Redesigning a minibinder against a cyanobacterial DUF3038 domain-containing protein

The target, a DUF3038 domain-containing protein: MLSEQDLQELESTLLPALERHHLRLLAHSLRCLQQAAQGSTAMPAQEGLMTWAQQQPNLAVDPTFIPVLVEQLAKAAVQLEAIGVDAGKAPLALEISDLVRWGQQQADQRIGDTLKPPEH

The starting binder: FRKRLMELFKRLFRVMEELESDEDIEELIEILEEIVEEIKKNKVDERWEAFTEFIELIIEELKEILERGEDDIEKVKELISFVLFYYIFLILN

In silico complex, binder last:
Amino acid sequence: MLSEQDLQELESTLLPALERHHLRLLAHSLRCLQQAAQGSTAMPAQEGLMTWAQQQPNLAVDPTFIPVLVEQLAKAAVQLEAIGVDAGKAPLALEISDLVRWGQQQADQRIGDTLKPPEH
Amino acid sequence: FRKRLMELFKRLFRVMEELESDEDIEELIEILEEIVEEIKKNKVDERWEAFTEFIELIIEELKEILERGEDDIEKVKELISFVLFYYIFLILN
């Protein structure tokens, strides 16, 4: 999943707590999607995500939450595709630093929009 | 600890799926508070402590929804789904 270096990079952000947690969830999602893709550049389809989830030891024993995991990973994939377009990268080629930069941009845009002169 | 926590998250999931009313939102808040207490009582590690911080933020959002009196079932389900997603990541590691 996330390495200690990945976690350190995420924790070094100056984001509000809620945004930081959302960014952490998105980073985890990226690692899961990369693992499910098994080195492919293609985003895994929902069936591939289901298969991957069923192979995870703790989820294989009790599959209660597998549908939630797969649904949330699919939503994260859509978000990562959008971030990839913005960064000029394939979504599975994104790095944690790309996510941190995107997260800071989102927070800055919200502040900037509030303080912007009347141009909207 | 793990058995009790799993039971609490399964209750959370069930109430979310059958969410209809403000009384259900109040039950979700109660379950989330029990989860936070259980995690804090057992002092597991920093990852679980960060999770309690997140859960507490979600509880505040749910209370705000109740105070506004808006019937925002989809937002509540979205918030609970994030909590479940976070929990899943913790048990995967």

All structures and effects on binding described here were predicted by computer, not measured.

1. It seemed that F85L, placed in the starting binder, favored predicted binding. Phe85, on the binder's fourth helix, had rested against the target's Leu69, Gln72 and Leu73. Leucine kept Gln72 and reached Leu25, while the binder's Phe82 and Phe89 picked up the target's Leu25 and Ser29, respectively. Perhaps the smaller side chain let its neighbors settle in. This variant became the current lead.

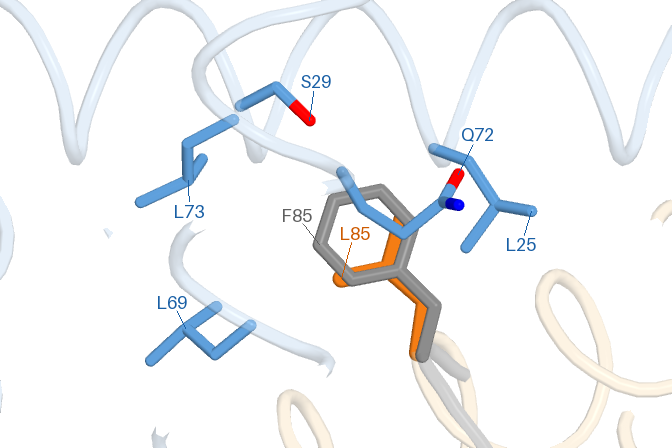
F85L near the target's Leu25, Leu69, Gln72 and Leu73, with the old side chain gray, the new one orange and target residues blue. The close-ups each come from a single predicted structure, whose polar contacts are dashed; some don't hold up in repeat predictions, and the text doesn't count them.

2. For predicted binding to the target, L84G was detrimental. The binder's Leu84 had covered the target's Phe65 and Val68, and glycine held neither. Exposing that hydrophobic patch probably explained the loss, though glycine can also destabilize a helix. Leucine stayed.

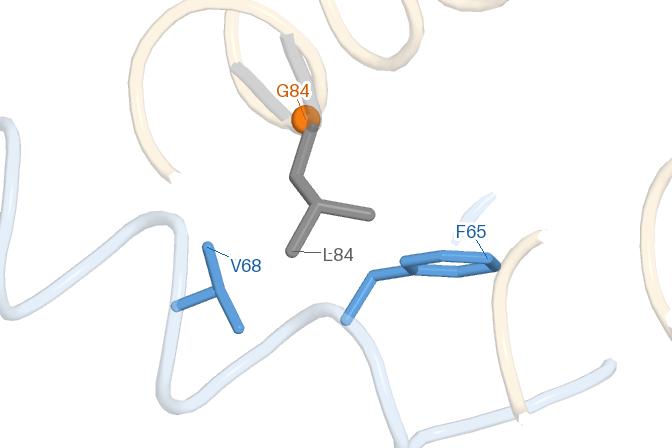
L84G beside the target's Phe65 and Val68.

3. Consider R2H, M6K and A50L together. Relative to the current lead, computed affinity rose. Binder position 2 stayed off the interface, but Lys6, on the first helix, formed a salt bridge with the target's Asp62, which methionine had only grazed. Leu50, on the third helix, brushed the target's Glu11 as well as His21 and Arg24. The charge pair was a plausible but unisolated cause, and all three swaps were kept.

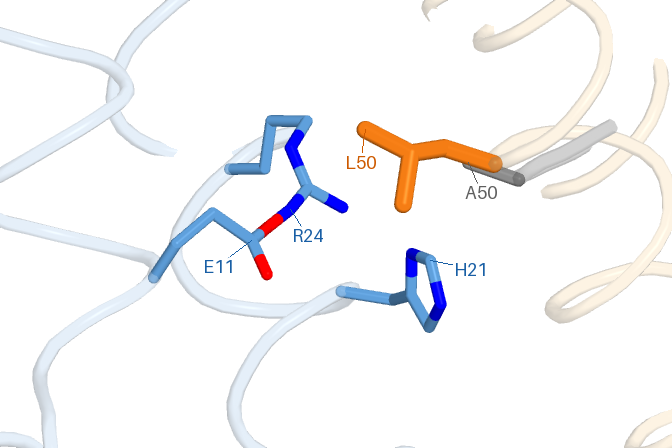
A50L facing the target's Glu11, His21 and Arg24.

4. As I read the prediction, M16R with L57H was a non-event for binding. The binder's Arg16 gained a salt bridge to the target's Glu71, while His57 kept the target's Leu18 but lost Ala17. A gain may have offset a loss, or neither mattered much. The current lead stood.

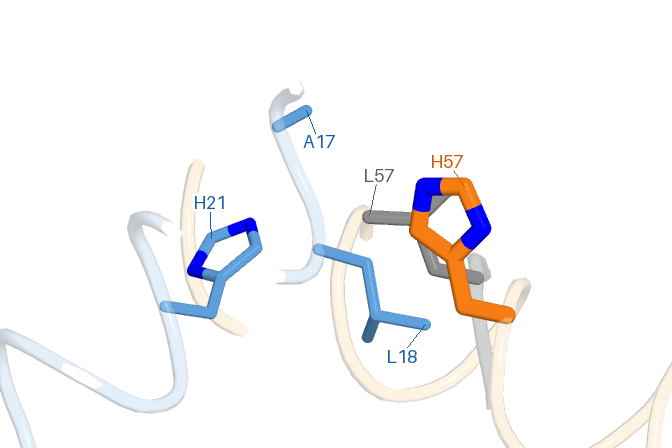
L57H near the target's Ala17, Leu18 and His21.

5. Swapped into the current lead, F9L and Y87H hardly altered modelled binding. Both binder positions had touched the target's Phe65. Leu9 still did, whereas His87 let go, suggesting that this ring did not need every one of its partners. Neither swap was retained.

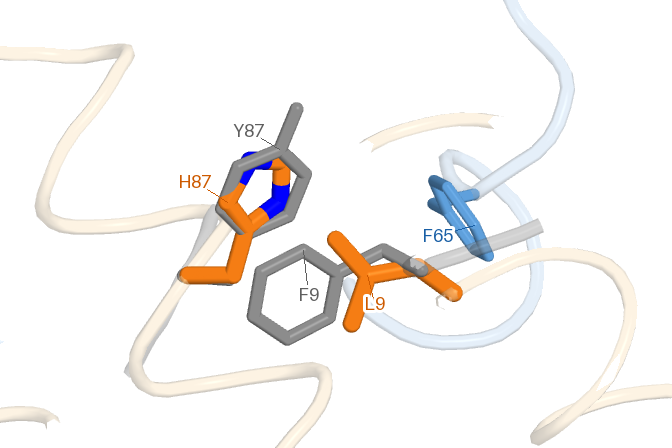
F9L and Y87H around the target's Phe65.

6. S81G was predicted to make the binder neither tighter nor looser. Its Ser81 had leaned on the target's Gln72, which glycine only skimmed, so that contact apparently counted for little. Serine remained.

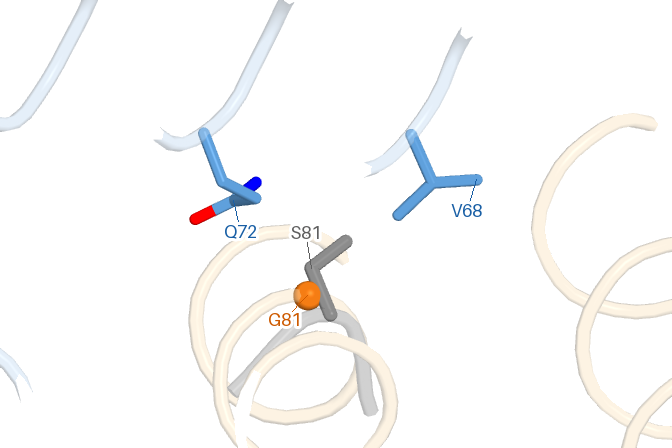
S81G near the target's Val68 and Gln72.

7. It seemed that F89W with I91L was unfavorable to computed binding. The binder's Phe89 had nestled among the target's Leu25, His28, Ser29 and Cys32. Tryptophan kept only His28, albeit with a hydrogen bond, while binder position 91 preserved its backbone hydrogen bond to the target's Asn58. I suspected the larger ring fitted poorly, though the swaps were not separated. Both were dropped.

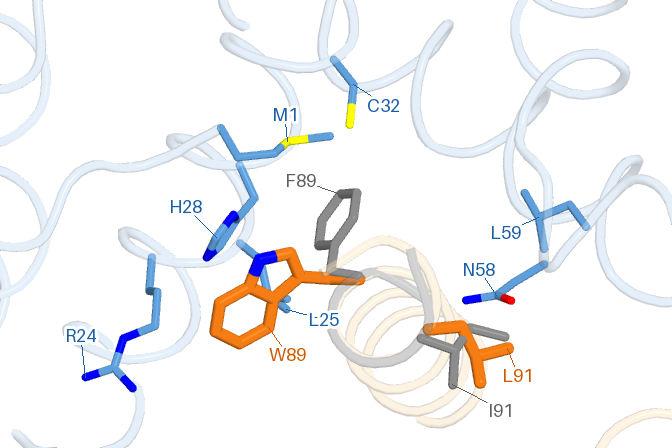
F89W and I91L with target residues including Leu25, His28, Cys32 and Asn58.

8. For modelled binding, Y86A with L92M was beneficial. The binder's Tyr86 had lain against the target's His21 and Leu25 and hydrogen-bonded to Arg24, and alanine gave up nearly all of that. Met92, near the binder's end, kept the target's Gln56 and Leu59 and added Trp52. Flexible methionine can fit well against an aromatic ring, but removing tyrosine might equally have relieved crowding. The pair entered the current lead.

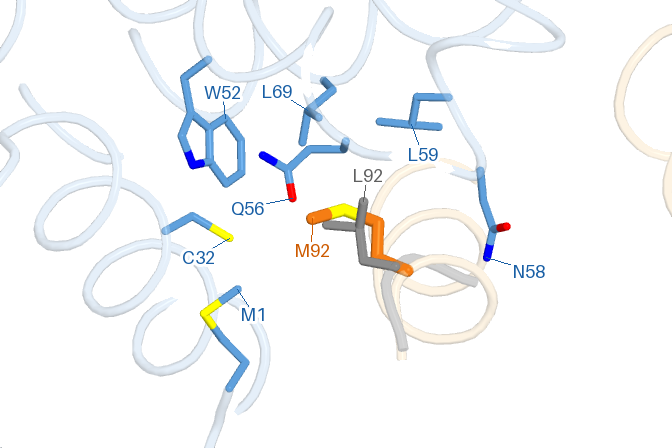
L92M near the target's Trp52, Gln56 and Leu59.

9. Consider K6R and F89M. Expected affinity was neither raised nor lowered. The binder's Arg6 preserved the salt bridge to the target's Asp62. Met89 held the target's His28 and Cys32 but lost Leu25 and Ser29, hinting that a flexible hydrophobic chain could stand in for the ring. The current lead was unchanged.

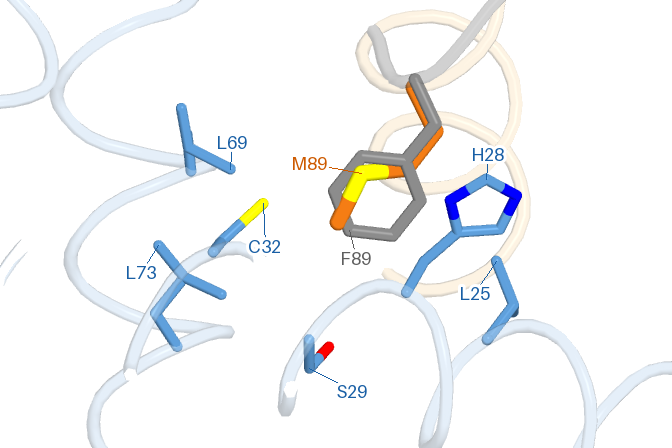
F89M near the target's Leu25, His28, Ser29 and Cys32.

10. The way I saw it, E26R was a non-event for predicted binding. This position on the binder's second helix engaged the target with neither side chain, which presumably made the charge reversal immaterial. It was not kept.

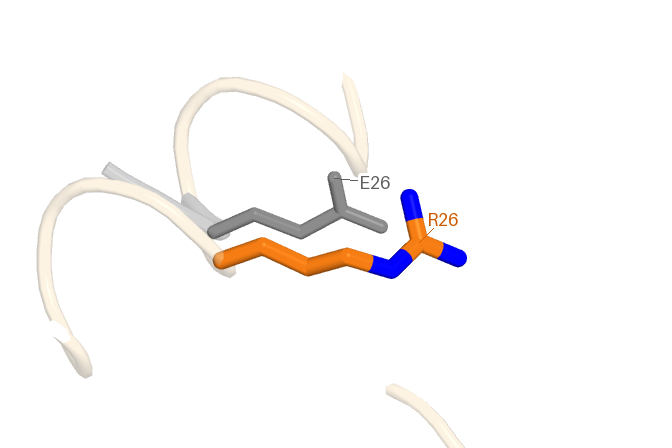
E26R, with no target residue close enough to be drawn.

11. Introduced together, S81G and M92A left computed binding about the same. The binder's Gly81 again loosened its hold on the target's Gln72, and Ala92 lost Trp52 and Gln56, keeping just Leu59. That cast doubt on methionine's extra reach as the source of the gain in variant 8. Both swaps were set aside.

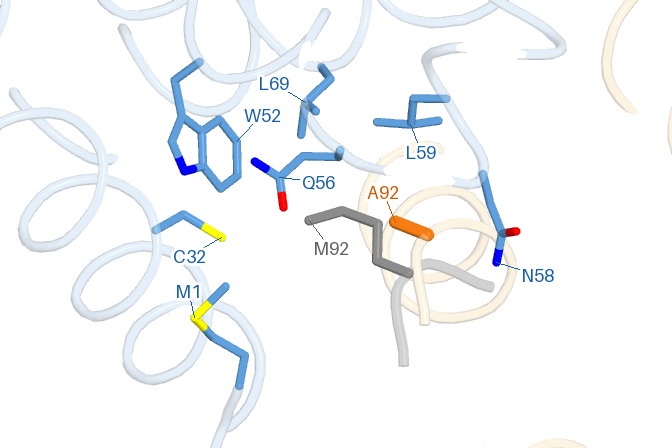
M92A near the target's Trp52, Gln56 and Leu59.

12. L50V, I88Y and F89V together were predicted to make a far looser binder. Its Ile88 had sat among the target's Leu59, Phe65, Val68 and Leu69. Tyrosine lost Val68 and hydrogen-bonded to the backbone of Phe65. Meanwhile, Val89 kept only the target's His28, and Val50 drew back from His21 and Arg24. With three sites disturbed, no single swap could be blamed, and none was adopted.

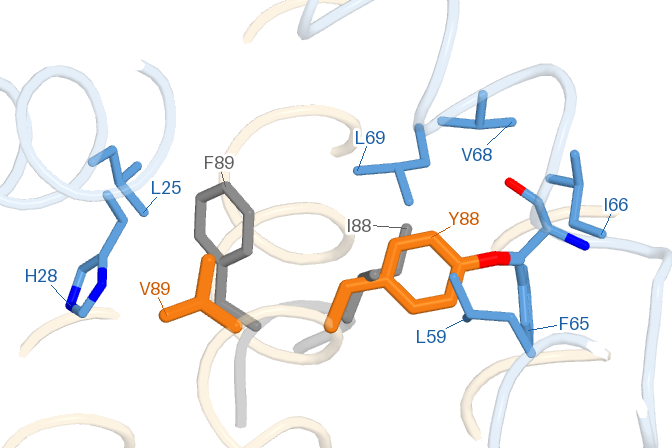
I88Y and F89V with target residues including His28, Leu59, Phe65, Val68 and Leu69.

13. It seemed that K6L with I88Y was strongly unfavorable to modelled binding. The binder's Leu6 touched the target's Asp62 but could not pair with its charge. Tyr88 again lost the target's Val68, despite reaching Ile66 and hydrogen-bonding to the backbone of Asp62 and Phe65. Two large losses sharing this swap suggested that a bulky, polar-tipped ring suited this hydrophobic site badly. The current lead held.

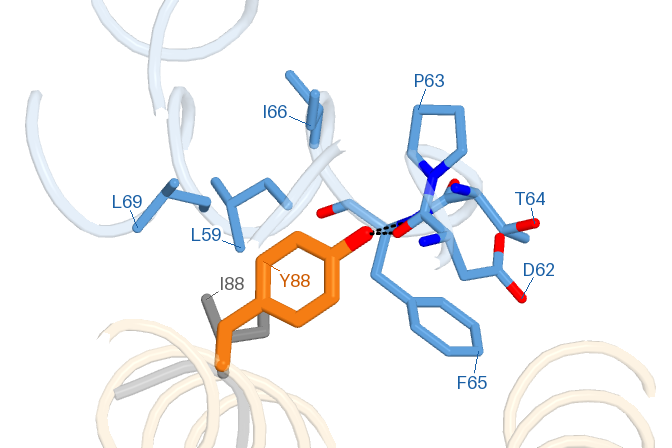
I88Y among the target's Leu59, Asp62, Phe65, Ile66 and Leu69.

14. For predicted binding, F82Y with F89Y was neutral. The binder's Tyr82 kept the target's His22 and Leu25. Tyr89 retained Leu25, His28 and Cys32 on the target, added Leu69 and hydrogen-bonded to Ser29. Both hydroxyls apparently fitted without net benefit, perhaps because burying a hydroxyl costs its bonds to water. The phenylalanines stayed.

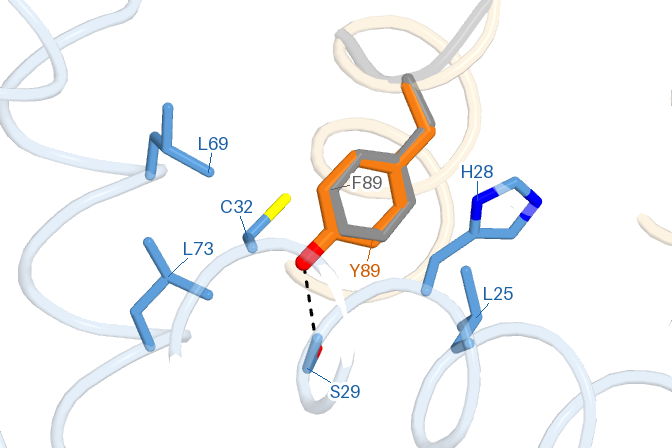
F89Y near the target's Leu25, His28, Ser29, Cys32 and Leu69.

15. Consider K6N and L84E. Against the current lead, computed affinity fell. The binder's Asn6 traded the salt bridge with the target's Asp62 for a contact with Phe65, and Glu84 left Phe65 and scarcely met Val68. A charge would be a poor cover for that hydrophobic patch, though either swap could have contributed. Both were discarded.

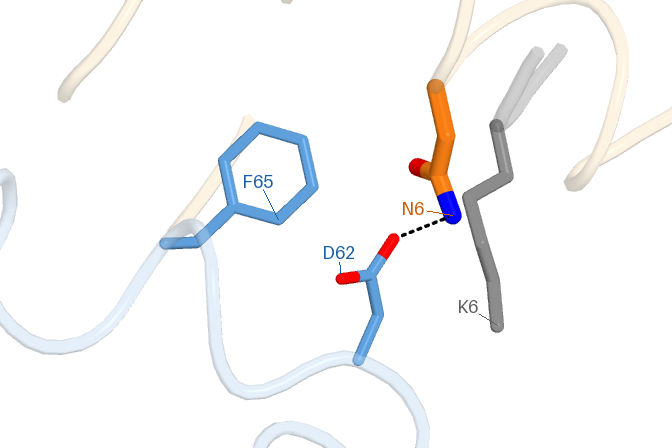
K6N beside the target's Asp62 and Phe65.

16. To my eye, E46Y with N93Q was a predicted gain for binding. The binder's Glu46, on the third helix, had sat near the target's like-charged Glu11. Tyrosine made no lasting contact, but the binder's Arg47 now formed a salt bridge with the target's Glu4 and touched Leu7, and Leu50 closed onto Glu11. Terminal Gln93 only grazed the target's His28 and Asn58. Relief of repulsion was my inference, though it was not tested alone. This variant became the current lead.

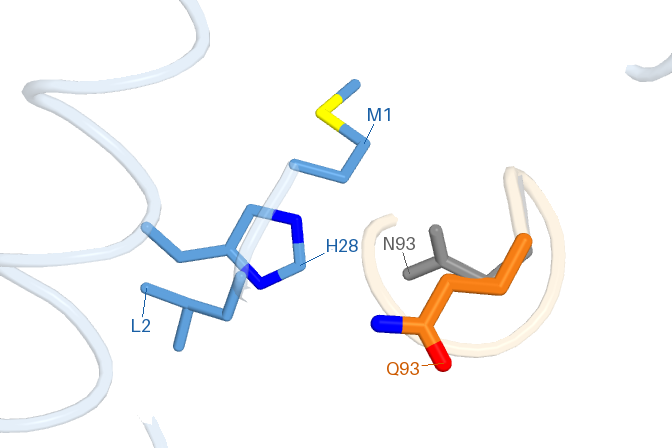
N93Q near the target's Met1, Leu2 and His28.

17. Swapped into the current lead, L50A, L84I and Q93N impaired expected binding. The binder's Ile84 kept the target's Phe65 and Val68, and position 93 remained peripheral. Ala50, however, lost the target's Glu11 and Arg24 and only brushed His21, while the binder's Arg47 released Glu4 and Leu7. That pointed toward position 50, without isolating it. The swaps were not kept.

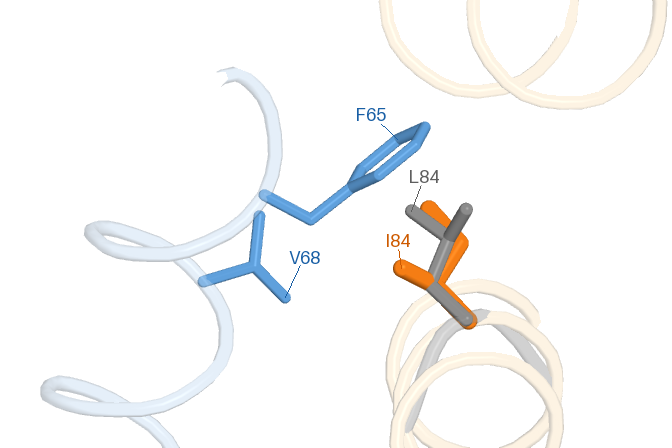
L84I against the target's Phe65 and Val68.

The best design overall was variant 16, carrying R2H, M6K, E46Y, A50L, F85L, Y86A, L92M and N93Q. It was predicted to bind far better than the starting binder, with a confidently modelled interface.

Its sequence: FHKRLKELFKRLFRVMEELESDEDIEELIEILEEIVEEIKKNKVDYRWELFTEFIELIIEELKEILERGEDDIEKVKELISFVLLAYIFLIMQ

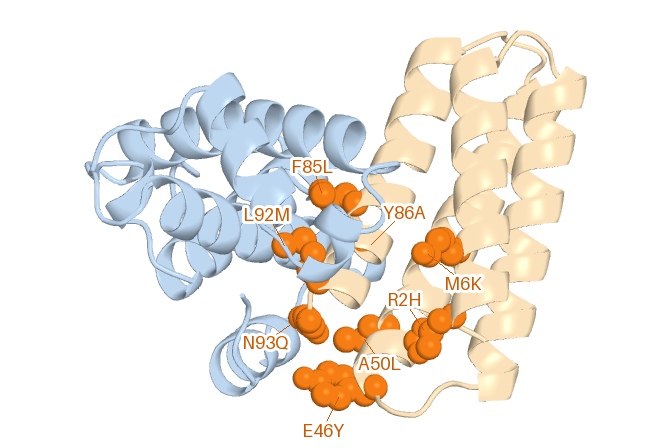
The final complex, with the target pale blue, the binder pale orange and side chains that differ from the start as orange spheres.

What did this target want? The predictions favored hydrophobic cover over its Leu59, Phe65, Val68 and Leu69, supplied by the binder's Leu84 and Ile88 and flanked by Phe9 and Phe13. They preferred leucine to phenylalanine at binder position 85. At 89, facing the target's His28 and Cys32, phenylalanine, tyrosine and methionine all appeared acceptable. The binder's Phe54, Leu57 and Phe82 covered the target's Leu18 and Leu25 region.

Around that core, the favored designs had a positive charge at binder position 6 for the target's Asp62, leucine at 50, and no acid at 46, with Arg47 reaching the target's Glu4. Those preferences all came from combined swaps, while binder positions 26, 81 and 92 appeared tolerant. The predictions argued directly against glycine at 84 and, less directly, against glutamate there, tyrosine at 88, and tryptophan or valine at 89. Extra hydrogen bonds did not rescue variants that disturbed the hydrophobic fit.